The target is NrdH-redoxin, a small bacterial redox protein that supplies electrons to ribonucleotide reductase.

Target sequence: MINNVALFSRNGCHLCERAEDLVAIYLPKCRVFDVDADELHRQLYGIRIPVLVVGGEVALEGPFGETDVMKLAQSLRAQDECHDDSDHE

Its binding site is mostly helical, and is approached by a 67-residue minibinder that starts as: SEEIIKEFKRLYEELLKVIEDKEKAKRIFRKATELFLEVLMKSDELSMRARRYMIAMRRALRRAERN

The predicted pose of the binder on its target:
């Protein structure tokens, strides 16, 4: 799941700039998209940015801070560790 | 461990030495983020100490992009 993380952002948005810095540190595999570059993304997220999406589901939106991003990163790492468990049933 | 924090310091110093080569600087930052994620899962104390280097590196990269 850590590899399926997207941040929807817009240039000139202060909250987006902060979110971009946080994902660069905590979620380095997160892909950053310009919300205005795709009509579907603009319709879905354009007035909600910054929006952080994991596996197609919104994980963080509205003002979110470092603690929120840190906890999400830890959670996604824990999920990947559990998923990599060799005892699948 | 103090060795892990020293590695973040070394990566930060190395990033500053090559900051004008954006590709090399970005590769160093990516290496630092990989190490940081490992620390994040192991120790809250080490994470807080390493985070300052991560922030400093990110700021240096952003400043270099602005010129």
């Amino acid at each position: 799941m850590i590899n399926n993380v997207a941040l929807f952002s817009r240039n000139g948005c202060h909250l987006c700039e902060r979110a971009e810095d946080l994902v660069a540190i905590y979620l380095p595999k997160c892909r950053v998209f310009d919300v205005d570059a795709d009509e579907l993304h603009r319709q879905l997220y354009g007035i909600r940015i910054p929006v952080l999406v994991v596996g197609g589901e919104v994980a963080l939106e509205g003002p979110f801070g470092e603690t929120d991003v840190m906890k999400l990163a830890q959670s996604l790492r824990a999920q990947d560790e559990c998923h990599d468990d060799s005892d699948h049933e | 461990s103090e060795e892990i924090i020293k590695e973040f310091k070394r990566l930060y110093e190395e990033l500053l030495k090559v900051i004008e080569d954006k590709e090399k600087a970005k590769r160093i930052f990516r290496k630092a983020t990989e190490l940081f994620l490992e620390v994040l899962m192991k120790s809250d104390e080490l994470s807080m100490r390493a985070r300052r280097y991560m922030i400093a590196m990110r700021r240096a990269l952003r400043r270099a992009e602005r010129n």

On the target, nonpolar A24, I25 and P28 and aromatic Y26 are flanked by acidic E17, E20 and D21, and by a helix bearing E66, M70, Q74 and R77. The binder presents its second and third helices to this surface. All structures and outcomes here come from computation, and none was measured in an experiment. Each mutant is compared with the parent sequence, meaning the best design up to that point.

The first mutant is F36S, in the binder's second helix, where F36 rests against target I25 and Y26. The modelled interaction gets far weaker, and no reliable binding arrangement emerges. Small, polar serine probably cannot cover the surface that the ring buried.

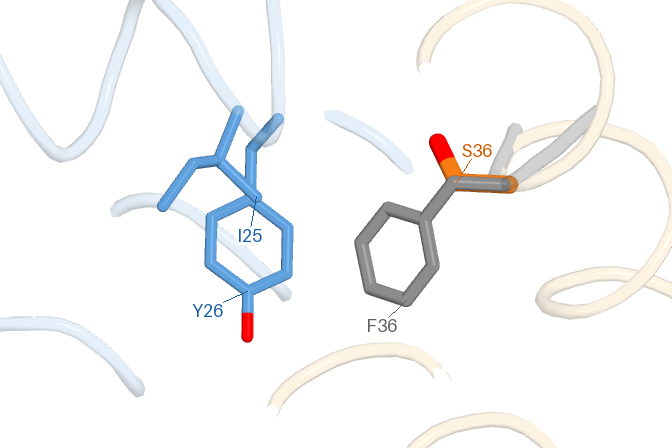
Binder swap F36S beside target I25 and Y26, with the old side chain in gray, the new one in orange and target residues in blue. The close-ups each come from a single predicted structure, whose polar contacts are dashed; the text counts only contacts that most of the models share.

The next mutant pairs F36W, at that same contact, with R62Y in the third helix, where R62 forms salt bridges with target E17 and D21. By the model, binding is much less likely, and the binder's placement is uncertain. Tryptophan may be too large, or the lost charge may matter, but the two effects cannot be separated.

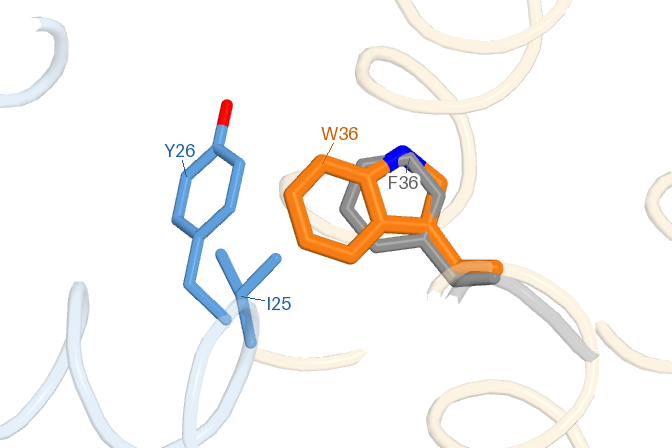
Binder swap F36W beside target I25 and Y26.

R58F replaces a third-helix arginine that lies against target D21 and A24 and forms a salt bridge with D21. This greatly weakens the modelled interaction, leaving no dependable complex. Phenylalanine offers nonpolar surface but cannot pair with a carboxylate, which suggests that charge matters here.

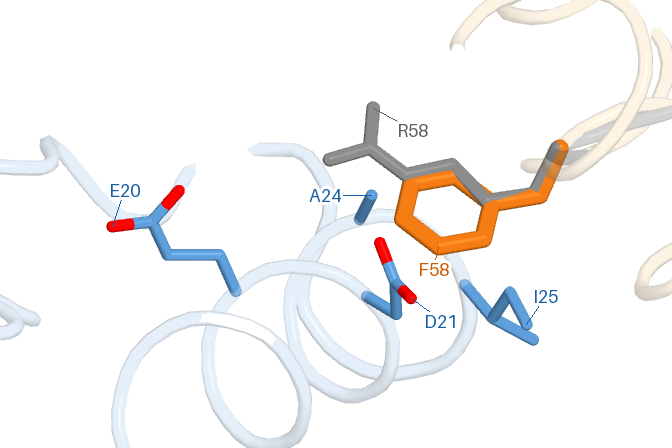
Binder swap R58F near target E20, D21, A24 and I25.

L37F, R51F and R58L come together. Binder L37 touches target P28 and R77, while R51 and R58 pair with target E66 and D21, respectively. The mutant is far less likely to bind, by the model, which cannot place it with confidence. Removing two positive charges opposite acidic residues is a plausible cause, although the ring at 37 could contribute.

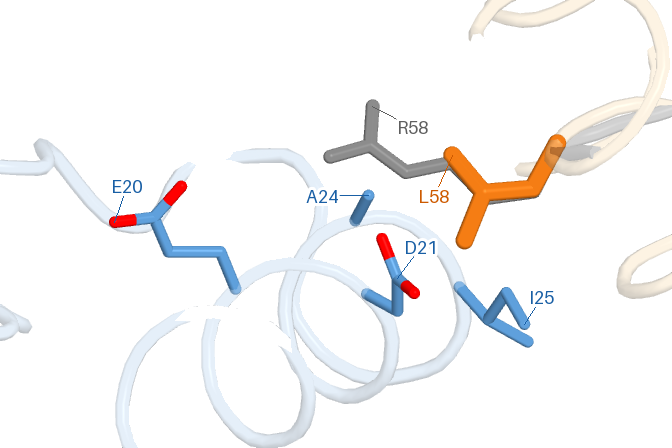
Binder swap R58L near target E20, D21, A24 and I25.

L37M changes only the second-helix leucine that touches target P28 and R77. The modelled interaction gets much stronger. M37 lies against target Y26 and R77, and binder R58 gains contact with target I25. Methionine's flexible, unbranched chain may fit this surface more easily than leucine's fork. L37M joins the parent sequence.

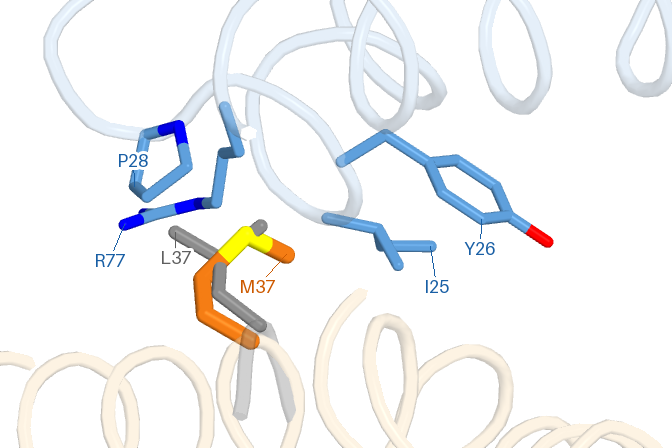
Binder swap L37M among target I25, Y26, P28 and R77.

In the mutant with F29S and R66M, the binder gives up a second-helix ring touching target A24 and a third-helix arginine paired with target E17. Predicted binding becomes far less likely, with no well-defined arrangement of the two proteins. Lost nonpolar contact, lost charge or both could be responsible.

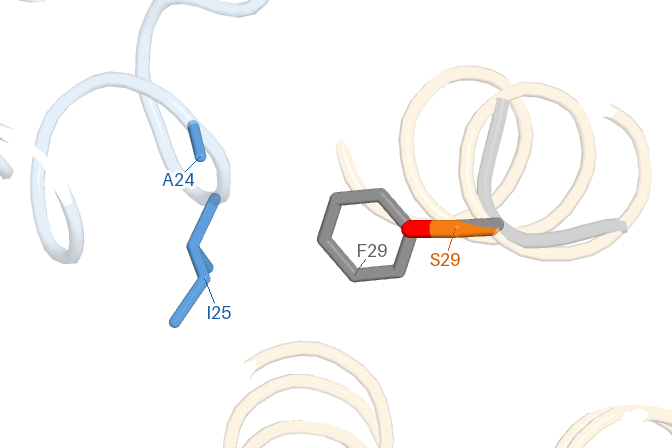
Binder swap F29S beside target A24 and I25.

F29M alone exchanges the ring over target A24 for a flexible hydrophobic chain. The result is a much weaker modelled interaction and no trustworthy placement. Hydrophobicity alone seems insufficient at this position, and the ring's flat, rigid shape may be what counts.

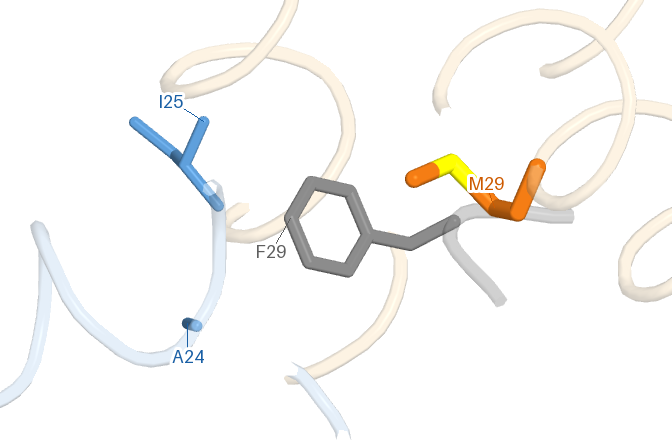
Binder swap F29M beside target A24 and I25.

Next come L40V and I55F. In the second helix, L40 touches target Y26, M70 and Q74, with a backbone hydrogen bond to Q74. In the third, I55 only grazes target I25 and E66. Together the swaps make the modelled interaction stronger. V40 lets go of M70 but keeps the other contacts, while F55 settles against target L22, I25 and E66. There are apparent costs: binder R62 and R66 lose their salt bridges to target E17, and binder R51 comes near the like charge of target R18. Fuller packing at 55 may outweigh these, though neither swap is tested alone. Both enter the parent sequence.

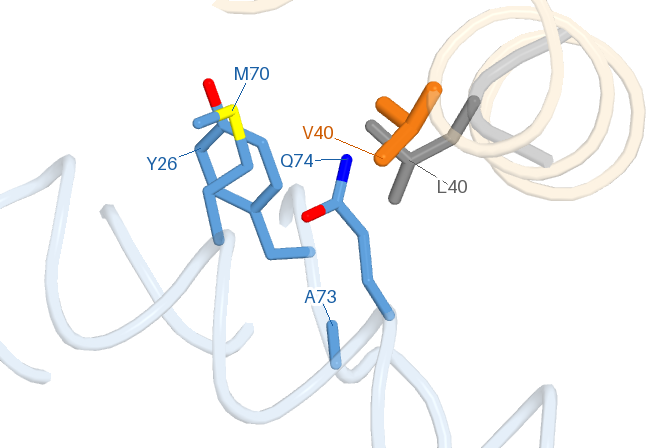
Binder swap L40V among target Y26, M70, A73 and Q74.

F36L with R58Y alters the ring on target I25 and Y26 and the arginine paired with target D21. The model finds this mutant much less likely to bind and gives no reliable complex. Tyrosine cannot replace the salt bridge, consistent with R58F, and leucine may cover less surface than phenylalanine.

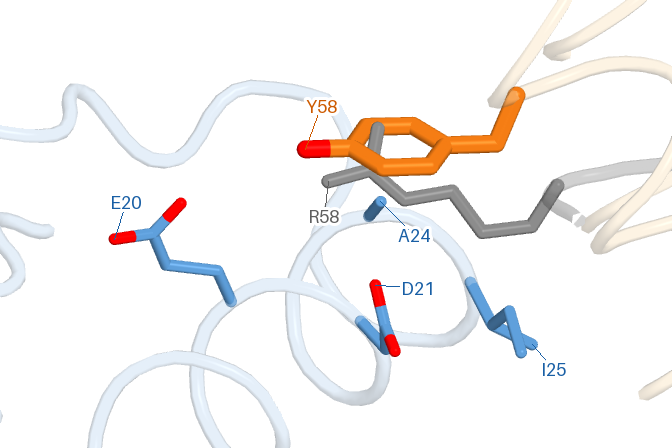
Binder swap R58Y near target E20, D21, A24 and I25.

F36Y and R58M revisit those contacts, keeping a ring opposite target I25 and Y26 and a long chain opposite target D21. The modelled interaction is far weaker, and its geometry is unresolved. Methionine has some of arginine's reach but no charge, which could explain the result, so the effect of the added hydroxyl at 36 remains unknown.

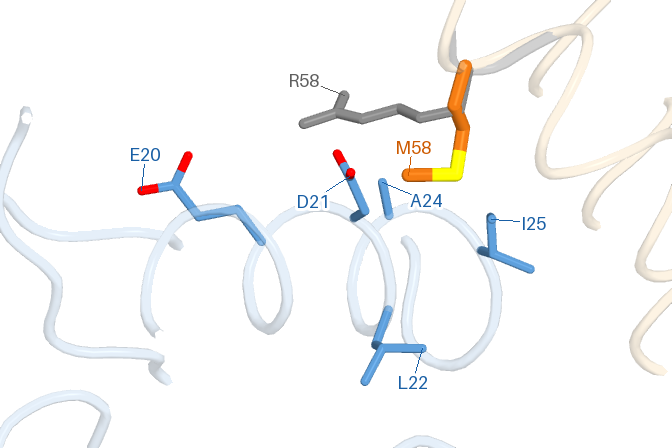
Binder swap R58M near target E20, D21, L22, A24 and I25.

Another mutant combines E38D, D44S and F55W. Binder E38 and D44 have no lasting contact with the target, whereas F55 touches target L22, I25 and E66. Binding becomes more likely, by the model. D38, in the second helix, forms a salt bridge with target R77. W55 keeps the ring's contacts, reaches target D21 and hydrogen-bonds to target E66. S44 makes no steady contact, and binder R51 is no longer close to target R18. Either new polar interaction could help, as could reduced repulsion, but the credit cannot be divided. All three swaps pass into the parent sequence.

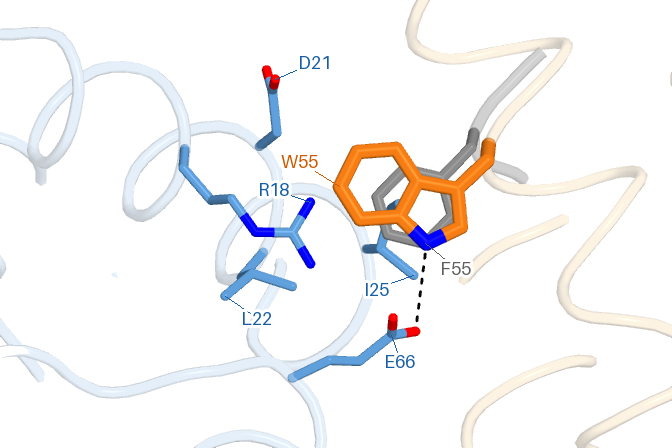
Binder swap F55W among target R18, D21, L22, I25 and E66.

F29R and R62A follow. Binder F29 now touches target A24 and I25, while R62 pairs with target E20 and D21 and hydrogen-bonds to the backbone of target E17. The modelled interaction weakens sharply, and the binder has no clear position. A charge facing a nonpolar patch and a missing charge at the acidic patch are both plausible penalties.

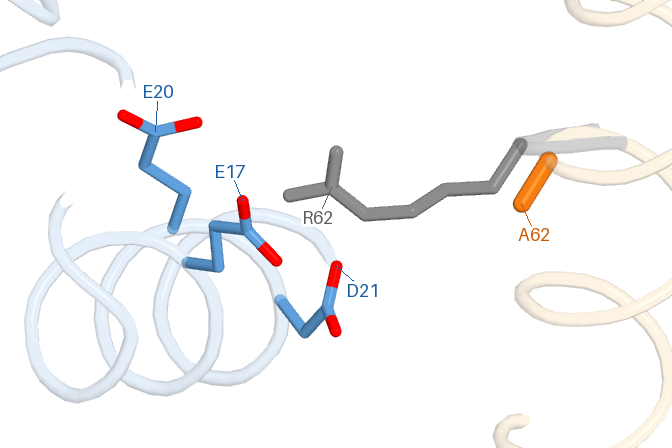
Binder swap R62A near target E17, E20 and D21.

V40W enlarges a residue that now contacts target Q74, through packing and a backbone hydrogen bond. By the model, the mutant is far less likely to bind. W40 reaches target Y26, M70 and Q74, but the hydrogen bond disappears. Binder D38 also loses its salt bridge to target R77, and binder M41 loses target Q74 and A78. The bulky ring probably wedges this stretch of helix away from the target, gaining contacts at its neighbours' expense.

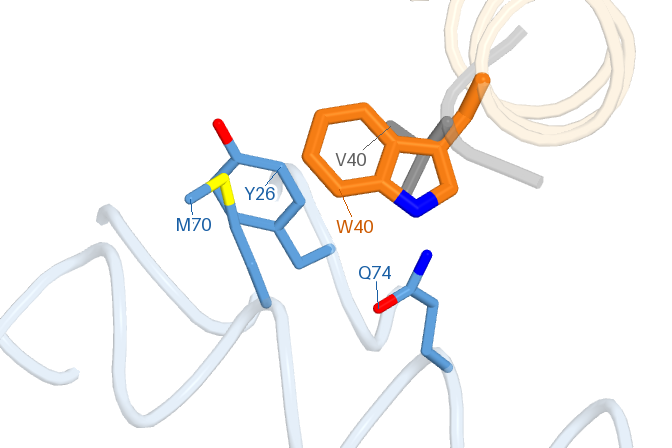
Binder swap V40W among target Y26, M70 and Q74.

M54L and W55F change neighbours in the third helix. M54 touches target I25, and W55 spans target D21, L22, I25 and E66. The modelled interaction stays about as strong, so the parent sequence is retained. L54 still touches I25, while F55 gains target R18 but loses D21 and the hydrogen bond to E66. Elsewhere, binder V40 gains target M70 and binder R58 loses target I25. Tryptophan's hydrogen bond thus seems dispensable, unless the other changes compensate for it.

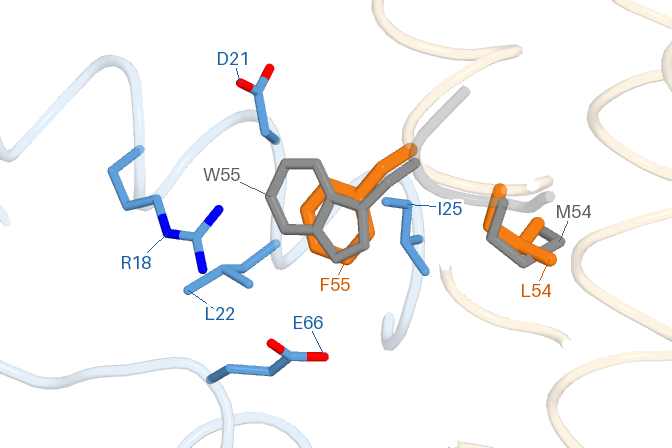
Binder swaps W55F and M54L near target R18, D21, L22, I25 and E66.

M41I, R58E and R62Y are made together. In the second helix, M41 lies against target Q74, R77 and A78, while both arginines pair with target D21, and R62 also with target E20. The modelled interaction gets far weaker, with no credible complex to inspect. Reversing one charge and removing another likely turns attraction to the acidic patch into repulsion, which would mask any effect of I41.

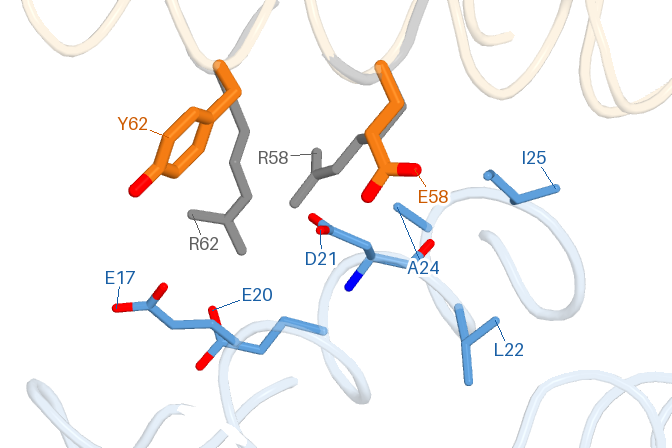
Binder swaps R58E and R62Y near target E17, E20, D21, L22, A24 and I25.

F29I and T33F alter the second helix, where F29 covers target A24 and I25 and T33 touches target P28. Binding is much less likely in the model, which settles on no convincing arrangement. Losing the ring at 29 may suffice, as with F29M, though a ring at 33 could also crowd the target's loop.

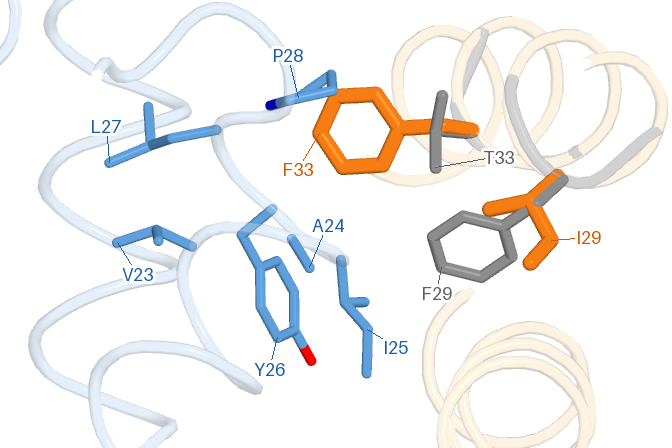
Binder swaps T33F and F29I along target residues V23 to P28.

The best design overall carries L37M, E38D, L40V, D44S and I55W, and its modelled interaction is far stronger than that of the start, with a confidently predicted interface.

Final sequence: SEEIIKEFKRLYEELLKVIEDKEKAKRIFRKATELFMDVVMKSSELSMRARRYMWAMRRALRRAERN

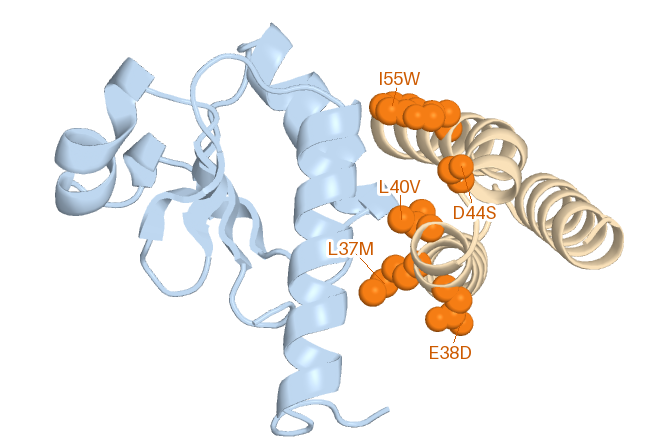
The final complex, with the target in pale blue, the binder in pale orange and side chains that differ from the start as orange spheres.

The predictions favor a binder that covers target A24, I25 and Y26 with well-fitted nonpolar groups and meets the surrounding charges with opposite ones. In the binder's second helix, that means phenylalanine at 29 and 36, methionine at 37 and a modest aliphatic residue such as valine at 40. T33, M41 and the D38 salt bridge to target R77 complete that face, though their separate contributions are untested. In the third helix, the favored designs have methionine or leucine at 54, an aromatic ring at 55 over target L22 and I25, and arginines at 51, 58 and 62 facing target E66, D21 and E20, with the clearest evidence for R58. The predictions argue against giving up the rings at 29 or 36, placing tryptophan's bulk at 40, and removing or reversing the positive charge opposite target D21.